Student: One phenylalanine on this target is ringed by the binder's side chains. The target is a bacterial rhodanese-like domain-containing protein, and the binder is a nanobody.

Target sequence: MNFVKNLTLSQVNSMIETLIQEMNLDQVYQAFQTPPENTVFLDIRRPEEWAEGVIPGAETIRLNNLNQVLEKLDKSKTYIVICRSGFRSEIACQEMAEAGFKNLFNFADGMLAWYEKGYPTAQVNT

Starting nanobody: QVQLQESGGGLVQAGGSLRLSCAASGRTSKNFAIGWFRQAPGKEREFVAAITWSSGDTKYVDSVKGRFTISRDNSKNTVYLEMNSLKPEDTAVYYCGAEDSLTDISEKPSRYDYWGQGTQVTVSS

Predicted starting complex, target first:
């Protein structure tokens, strides 16, 4: 639809929310085991949080640097966005949607749920 | 986008009371905690009290226990800090911050990713 510039802020926010889907732990784990094509796991936590372990293969870009690198990311890919509890990653998804990313999933309960289940983790190269 | 706005600061005499408010812009996730911190001139920002949004768990620094009460009103997306029996050493700029949390609360400012602009509390002797 080509009429975005005539929409209210509320209407724009509603459209952005429909671009972002939530994934629970089981769905994220299934995607980890059998990665869909053109899908990136994106961990937007701080570096000291990555030290506790990330989902293997995840890209790491801390949230406060994300806007500076959005133009370098392939907006046609699918992103599963990850933080500690789903709070920051929802905000990151909203920022990415505003920047034109179309296929966004928020990991709703984040790495806390991943750690509690005992699922695999990797260390970020230090 | 998360926005935090403090209100309720002011000048009060020792032994008096103030109620601070921290209004948060609503989003779908409830997996966060709101913490109150304070900063006196030349000092580091220090933890005062916090509450988890979903579970309602609270934590207080020892110096305010029994005098300050933190609470939340889910319908207004607002956290309150009731400050009673105020002392001159409570004088500071009070900030609210938000961190990712399910049931845990951090006292470290570095764990809070979003901050309000602060509200001045001045307690005269």

How do they meet?

Tutor: That residue is the target's Phe87, at the start of a helix following a loop that carries Arg84, Ser85 and Gly86. The nanobody, numbered sequentially rather than by an antibody scheme, surrounds it with CDR1, CDR3 and framework Val2. Every structure and outcome here is a computed prediction, with nothing measured experimentally.

Student: Each step puts substitutions into the incumbent, the best nanobody so far. What does Asn31Arg do?

Tutor: It is predicted to impair binding. In CDR1, Asn31 hydrogen-bonds to the target's Ser85 and Asp109. Arginine trades those bonds for salt bridges to the target's Glu22 and Glu90 and packing on Gly86 and Phe87, while CDR3's Ser101 also loses its bond to Ser85. The new charge pairs apparently cannot repay the weaker hold on that loop.

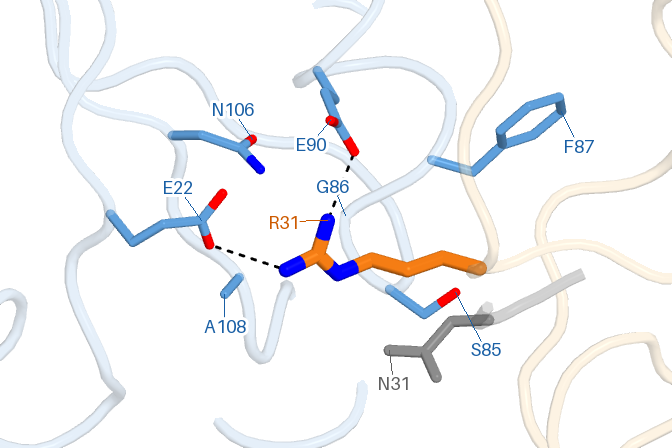
Asn31Arg near the target's Glu22, Ser85 and Glu90, with the old side chain gray, the new one orange and target residues blue. The close-ups each come from a single predicted structure, whose polar contacts are dashed; the text follows the consensus of the predictions, so the two can differ.

Student: What about Glu99Gly/Asp100Asn/Ser110Arg/Asp113Leu?

Tutor: The predicted effect is strongly negative, with no reliable pose. Among these CDR3 residues, Glu99 and Ser110 only graze the target, but Asp100 forms a salt bridge with its Arg88, and Asp113 with its Arg46 and Arg88. Removing acids and adding a base probably suits this positive patch poorly, though no single substitution can be blamed.

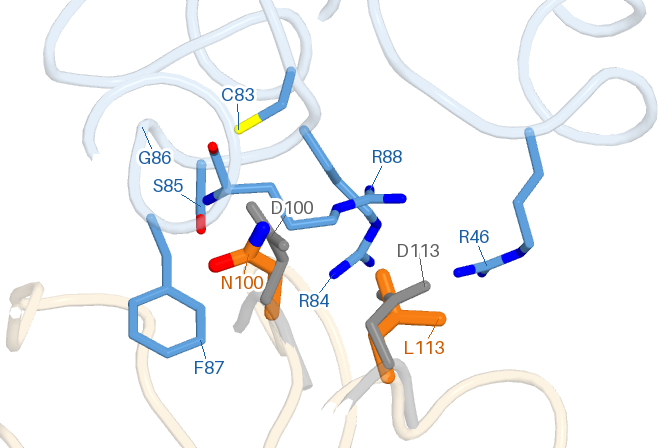
Asp100Asn and Asp113Leu, overlaid on the incumbent's pose, near the target's Arg46, Arg84 and Arg88.

Student: And Arg27His/Asp100Asn/Asp104Leu/Tyr114Phe?

Tutor: This set is predicted to be severely damaging, and the model cannot place the nanobody with confidence. CDR1's Arg27 has little contact to lose, and phenylalanine keeps the ring that CDR3's Tyr114 lays against the target's Phe87 and Ile91. I suspect the lost charges of Asp100 and Asp104, partners of the target's Arg88 and Arg84, but neither is isolated.

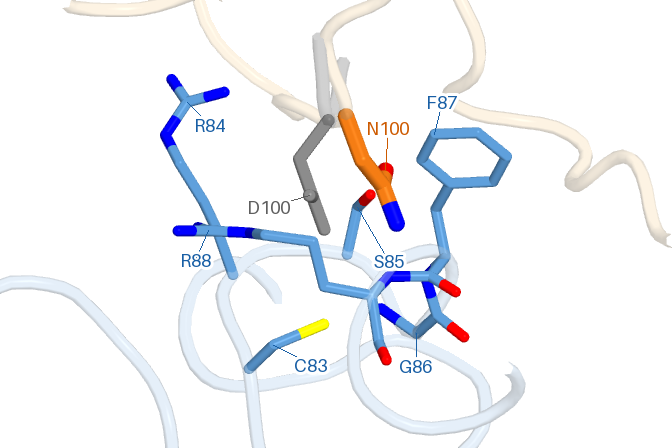
Asp100Asn, overlaid on the incumbent's pose, beside the target's Arg84, Ser85 and Arg88.

Student: How does Arg111Tyr fare?

Tutor: It is predicted to impair binding greatly, leaving no dependable pose. Arg111 in CDR3 sits near the target's Arg46 and Arg84, so removing its charge might seem to relieve repulsion. The contacts do not explain the result.

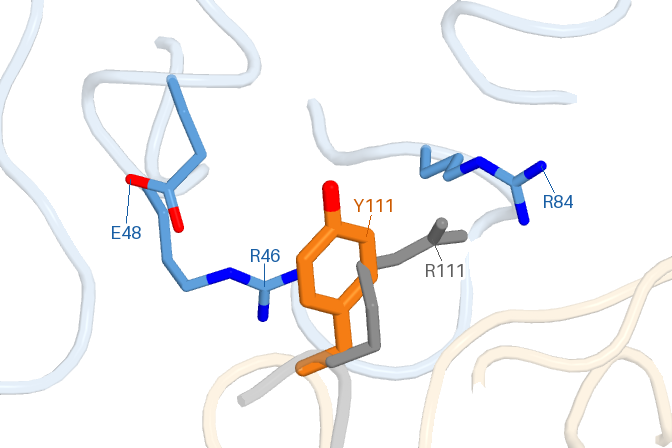
Arg111Tyr near the target's Arg46, Glu48 and Arg84.

Student: What happens with Asn31Ser/Tyr114Pro?

Tutor: Its predicted effect is heavily negative, and no convincing complex emerges. Serine may be too short for Asn31's bonds to the target's Ser85, while proline replaces the ring against Phe87 and Ile91 and constrains the CDR3 backbone. Either could be responsible.

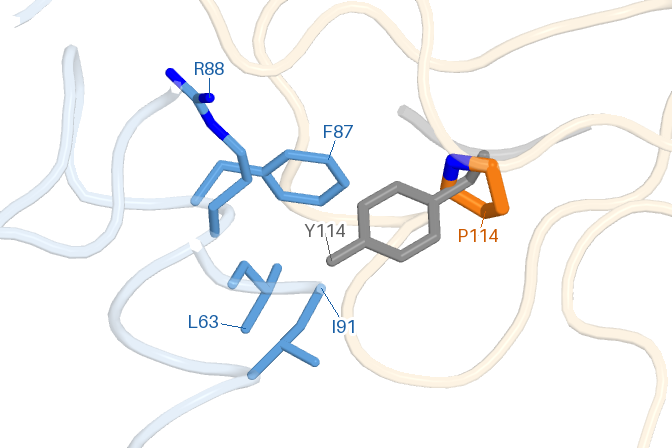
Tyr114Pro, overlaid on the incumbent's pose, near the target's Phe87 and Ile91.

Student: And Tyr114Asp alone?

Tutor: That is predicted to be very damaging, with no trustworthy pose. The tyrosine rests on the target's nonpolar Phe87 and Ile91, where a short, charged side chain would probably shed water without finding a good partner.

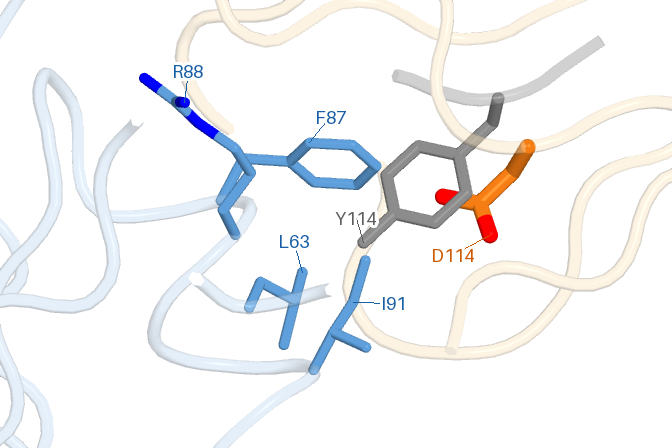
Tyr114Asp near the target's Phe87, Arg88 and Ile91.

Student: What does Thr28Arg do?

Tutor: It is predicted to improve binding, so this becomes the incumbent. Thr28 in CDR1 hydrogen-bonds to the target's Glu90 through both backbone and side chain. Arginine keeps the backbone bond, makes a salt bridge with Glu90 and reaches the target's Glu17. A long, positive side chain seems to suit this acidic flank.

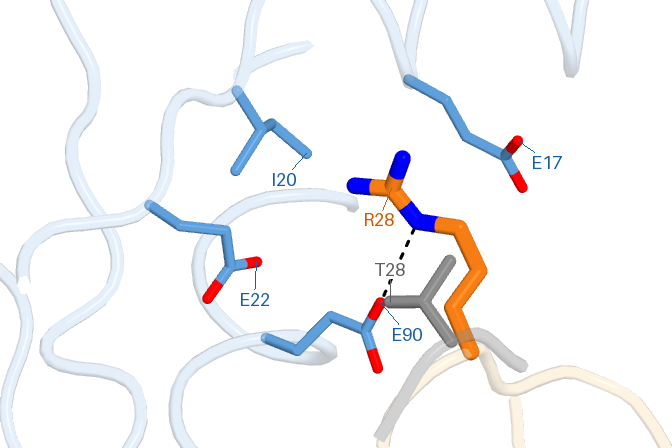
Thr28Arg among the target's Glu17, Ile20, Glu22 and Glu90.

Student: What about Phe32Leu?

Tutor: The predicted effect is sharply negative, and the nanobody's placement becomes uncertain. CDR1's Phe32 lies against the target's Phe87. Leucine is also hydrophobic, but smaller and not flat, so it may fill that space less well among these particular neighbours.

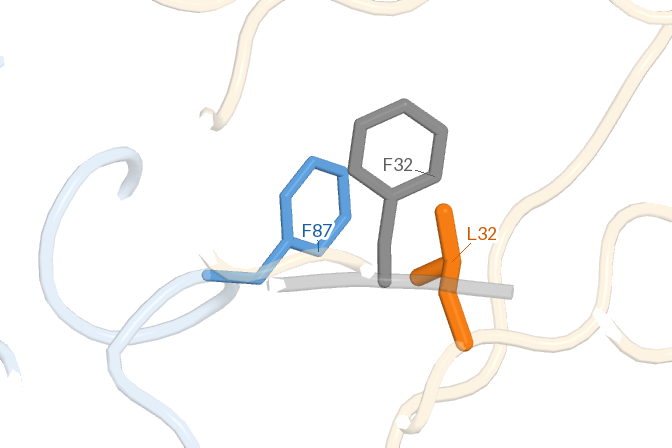
Phe32Leu beside the target's Phe87.

Student: And Asp100Glu?

Tutor: It is predicted to be tolerated, with about the same result, so the incumbent stays. Glutamate keeps the salt bridge to the target's Arg88 and adds bonds to the backbone of Gly86 and Phe87, while the backbone bond to Arg84 goes. Elsewhere, the nanobody's Val2 leaves Phe87 and its Arg28 leaves Glu17. Gains and losses seem to cancel.

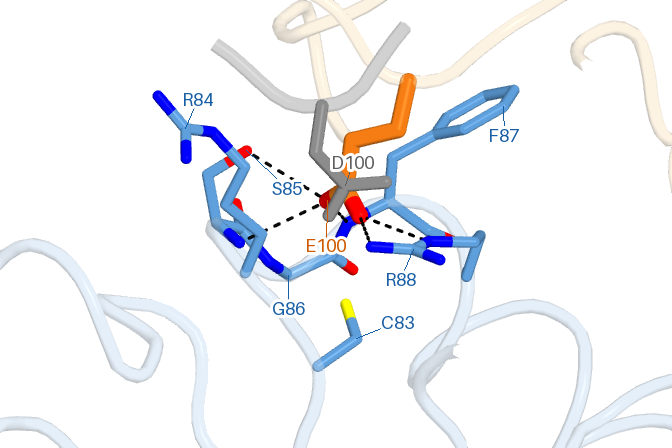
Asp100Glu beside the target's stretch from Cys83 to Arg88.

Student: How does Asp104Ser compare?

Tutor: It is predicted to impair binding. This CDR3 position still reaches the target's Arg84, but with a neutral hydrogen bond in place of a salt bridge, and the nanobody's Asn31 loses its bond to the target's Asp109. The charge itself probably matters here.

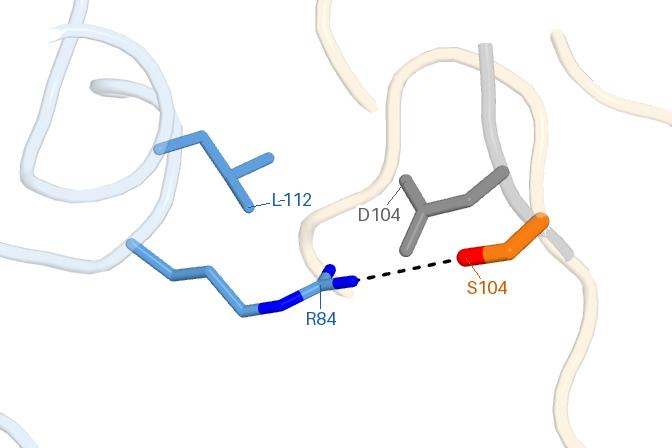
Asp104Ser near the target's Arg84 and Leu112.

Student: What about Phe32Leu/Asp100Glu together?

Tutor: The pair is predicted to be highly damaging and yields no credible pose. Both positions touch the target's Phe87 in the incumbent. Since glutamate alone is neutral and leucine alone is harmful, leucine is the likelier cause.

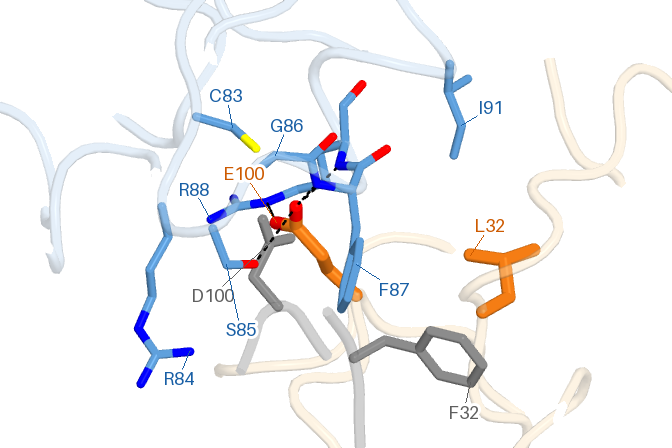
Phe32Leu and Asp100Glu near the target's Ser85, Phe87 and Arg88.

Student: And Arg27His/Tyr114Leu?

Tutor: This pair is predicted to be advantageous, and both substitutions enter the incumbent. Yet each reduces direct contact: Arg27 rests on the target's Phe87 by this stage, whereas histidine just brushes Glu90, and Leu114 only skims the tyrosine's partners, Phe87 and Ile91.

The gains lie elsewhere. The nanobody's Arg28 swaps its Glu90 salt bridge for hydrogen bonds to the target's backbone at Glu17 and Ile20, and Val2 gains a backbone bond to the target's Gln94. Smaller side chains may let the nanobody settle differently, though neither can be credited alone.

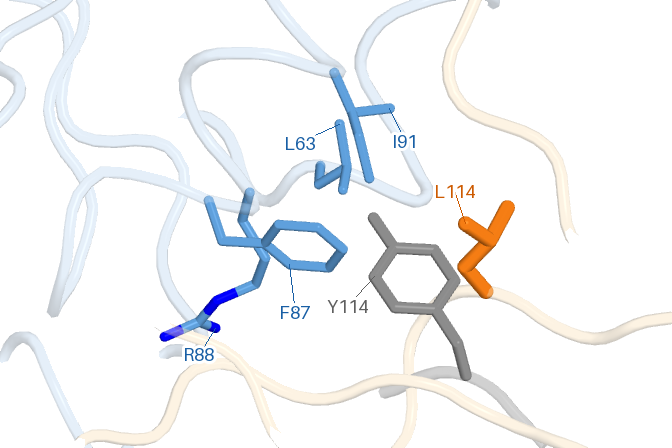
Tyr114Leu near the target's Leu63, Phe87 and Ile91.

Student: What does Asn31Thr/Leu102Met do?

Tutor: It is predicted to impair binding substantially, and the pose shifts. Threonine touches the target's Phe87 but gives up asparagine's bonds to Ser85. In CDR3, Leu102 lies on the target's Leu112, whereas methionine meets its Glu49 and Arg84. The nanobody's Val2 also loses Ile91 and Gln94. Abandoning two footholds together may explain the movement.

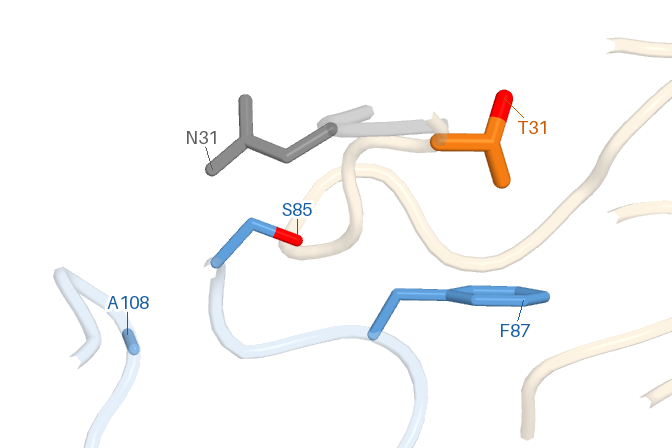
Asn31Thr near the target's Ser85, Phe87 and Ala108.

Student: And Gly26His/Asn31Val/Phe32Leu/Ala98Glu?

Tutor: The predicted effect is deeply negative, without a settled pose. CDR1's Gly26 bonds through its backbone to the target's Gln94, and histidine may not fit there. Valine lacks Asn31's polar group for Ser85. Phe32 and CDR3's Ala98 both touch the target's Phe87, an unpromising neighbour for glutamate. Their separate effects cannot be untangled.

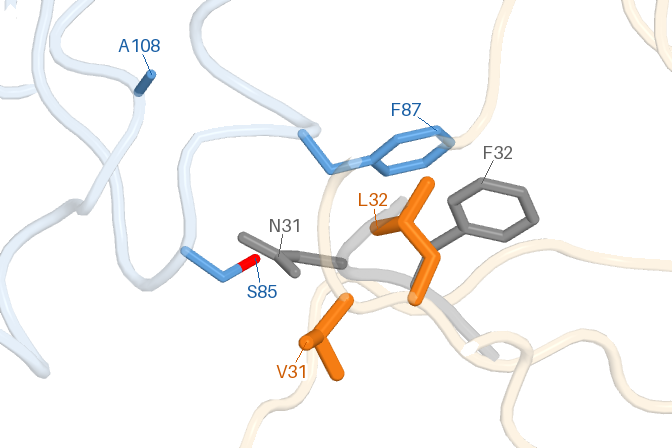
Asn31Val and Phe32Leu, overlaid on the incumbent's pose, near the target's Ser85 and Phe87.

Student: How about Ser29Tyr?

Tutor: It is predicted to be markedly damaging. Ser29 in CDR1 tucks against the target's Phe87 and bonds through its backbone to Glu90, while tyrosine makes no lasting contact. The nanobody's Arg28 also loses its bonds to Glu17 and Ile20, and Val2 its bond to Gln94. The ring is probably too bulky and displaces the loop.

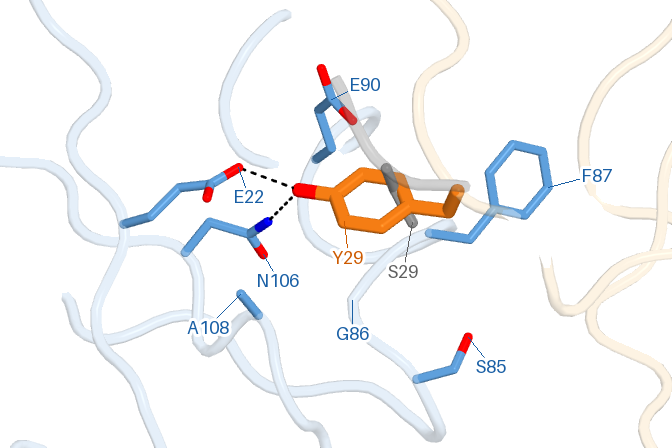
Ser29Tyr near the target's Glu22, Phe87 and Glu90.

Student: What does Asp100Glu do in the present incumbent?

Tutor: Here it is predicted to improve binding, and it is carried forward. Aspartate bonds to the target's backbone at Arg84, Ser85 and Arg88. Glutamate extends this to Gly86 and Phe87, adds a bond to the Ser85 side chain and keeps the Arg88 salt bridge, although the nanobody's Asp113 loses its own bridge to Arg88.

Backbone NH groups at the start of a helix make a good nest for a carboxylate, and the longer side chain seems to reach it better. The same substitution is neutral before Arg27His/Tyr114Leu, so its value appears to depend on that pair.

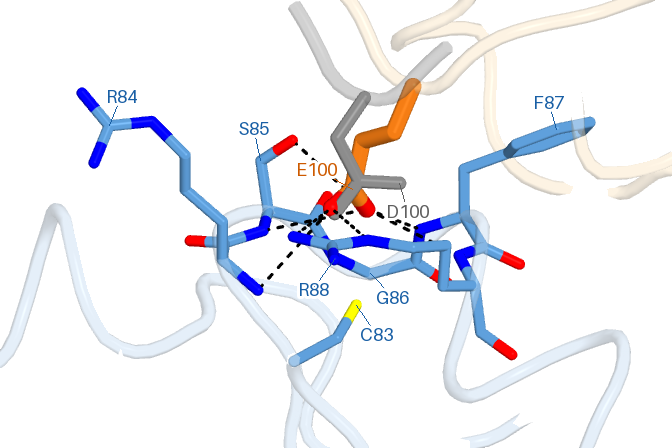
Asp100Glu beside the target's Arg84, Ser85, Gly86, Phe87 and Arg88.

Student: And Phe32Leu/Glu99Leu/Leu102Val/Thr103Gly?

Tutor: The predicted effect is positive, and all four join the incumbent. Their own contacts hardly change: Leu32 still lies on the target's Phe87, Val102 on its Leu112, Leu99 only grazes Phe87, and position 103 stays without a regular partner. However, the nanobody's His27 now meets Phe87, and Asp104 regains a salt bridge to Arg84 that had lapsed along the way.

CDR3 may be adjusting its shape, but no substitution can be singled out. Leucine at 32, damaging earlier, is evidently accommodated among these changed neighbours.

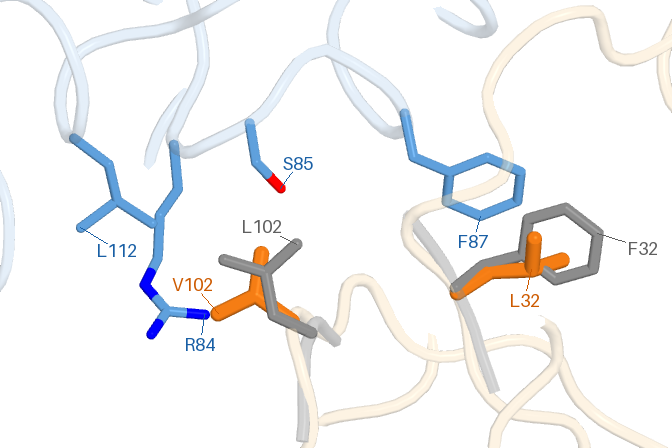
Phe32Leu and Leu102Val near the target's Phe87 and Leu112.

Student: Which design comes out best overall?

Tutor: This incumbent, with Arg27His/Thr28Arg/Phe32Leu/Glu99Leu/Asp100Glu/Leu102Val/Thr103Gly/Tyr114Leu. It is predicted to bind far better than the start, and its modelled interface is confident.

Its sequence is: QVQLQESGGGLVQAGGSLRLSCAASGHRSKNLAIGWFRQAPGKEREFVAAITWSSGDTKYVDSVKGRFTISRDNSKNTVYLEMNSLKPEDTAVYYCGALESVGDISEKPSRYDLWGQGTQVTVSS

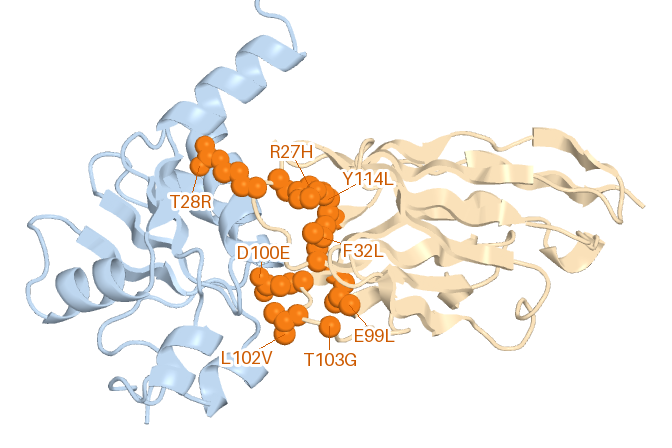
The whole final complex, with the target pale blue, the nanobody pale orange and side chains that differ from the start as orange spheres.

Student: So what does this target want from a binder?

Tutor: The predictions favor a close fit around the target's Phe87, supplied by the binder's Val2, His27, Ser29, Leu32 and Ala98. They favor an acid at binder position 100, in this setting glutamate, for the target's backbone from Arg84 to Arg88, with Asp104 and Asp113 facing its Arg84 and Arg46. The binder's Arg28 suits the flank around Glu17, Ile20 and Glu90, its Asn31 suits Ser85, and a branched hydrophobic residue at 102 suits Leu112.

They disfavor stripping those acids from CDR3, replacing Asn31, and putting a bulky ring at 29, aspartate at 114 or tyrosine at 111. Leucine at 32 and glutamate at 100 each need judging alongside their neighbours, because their predicted effects change with the rest of the binder.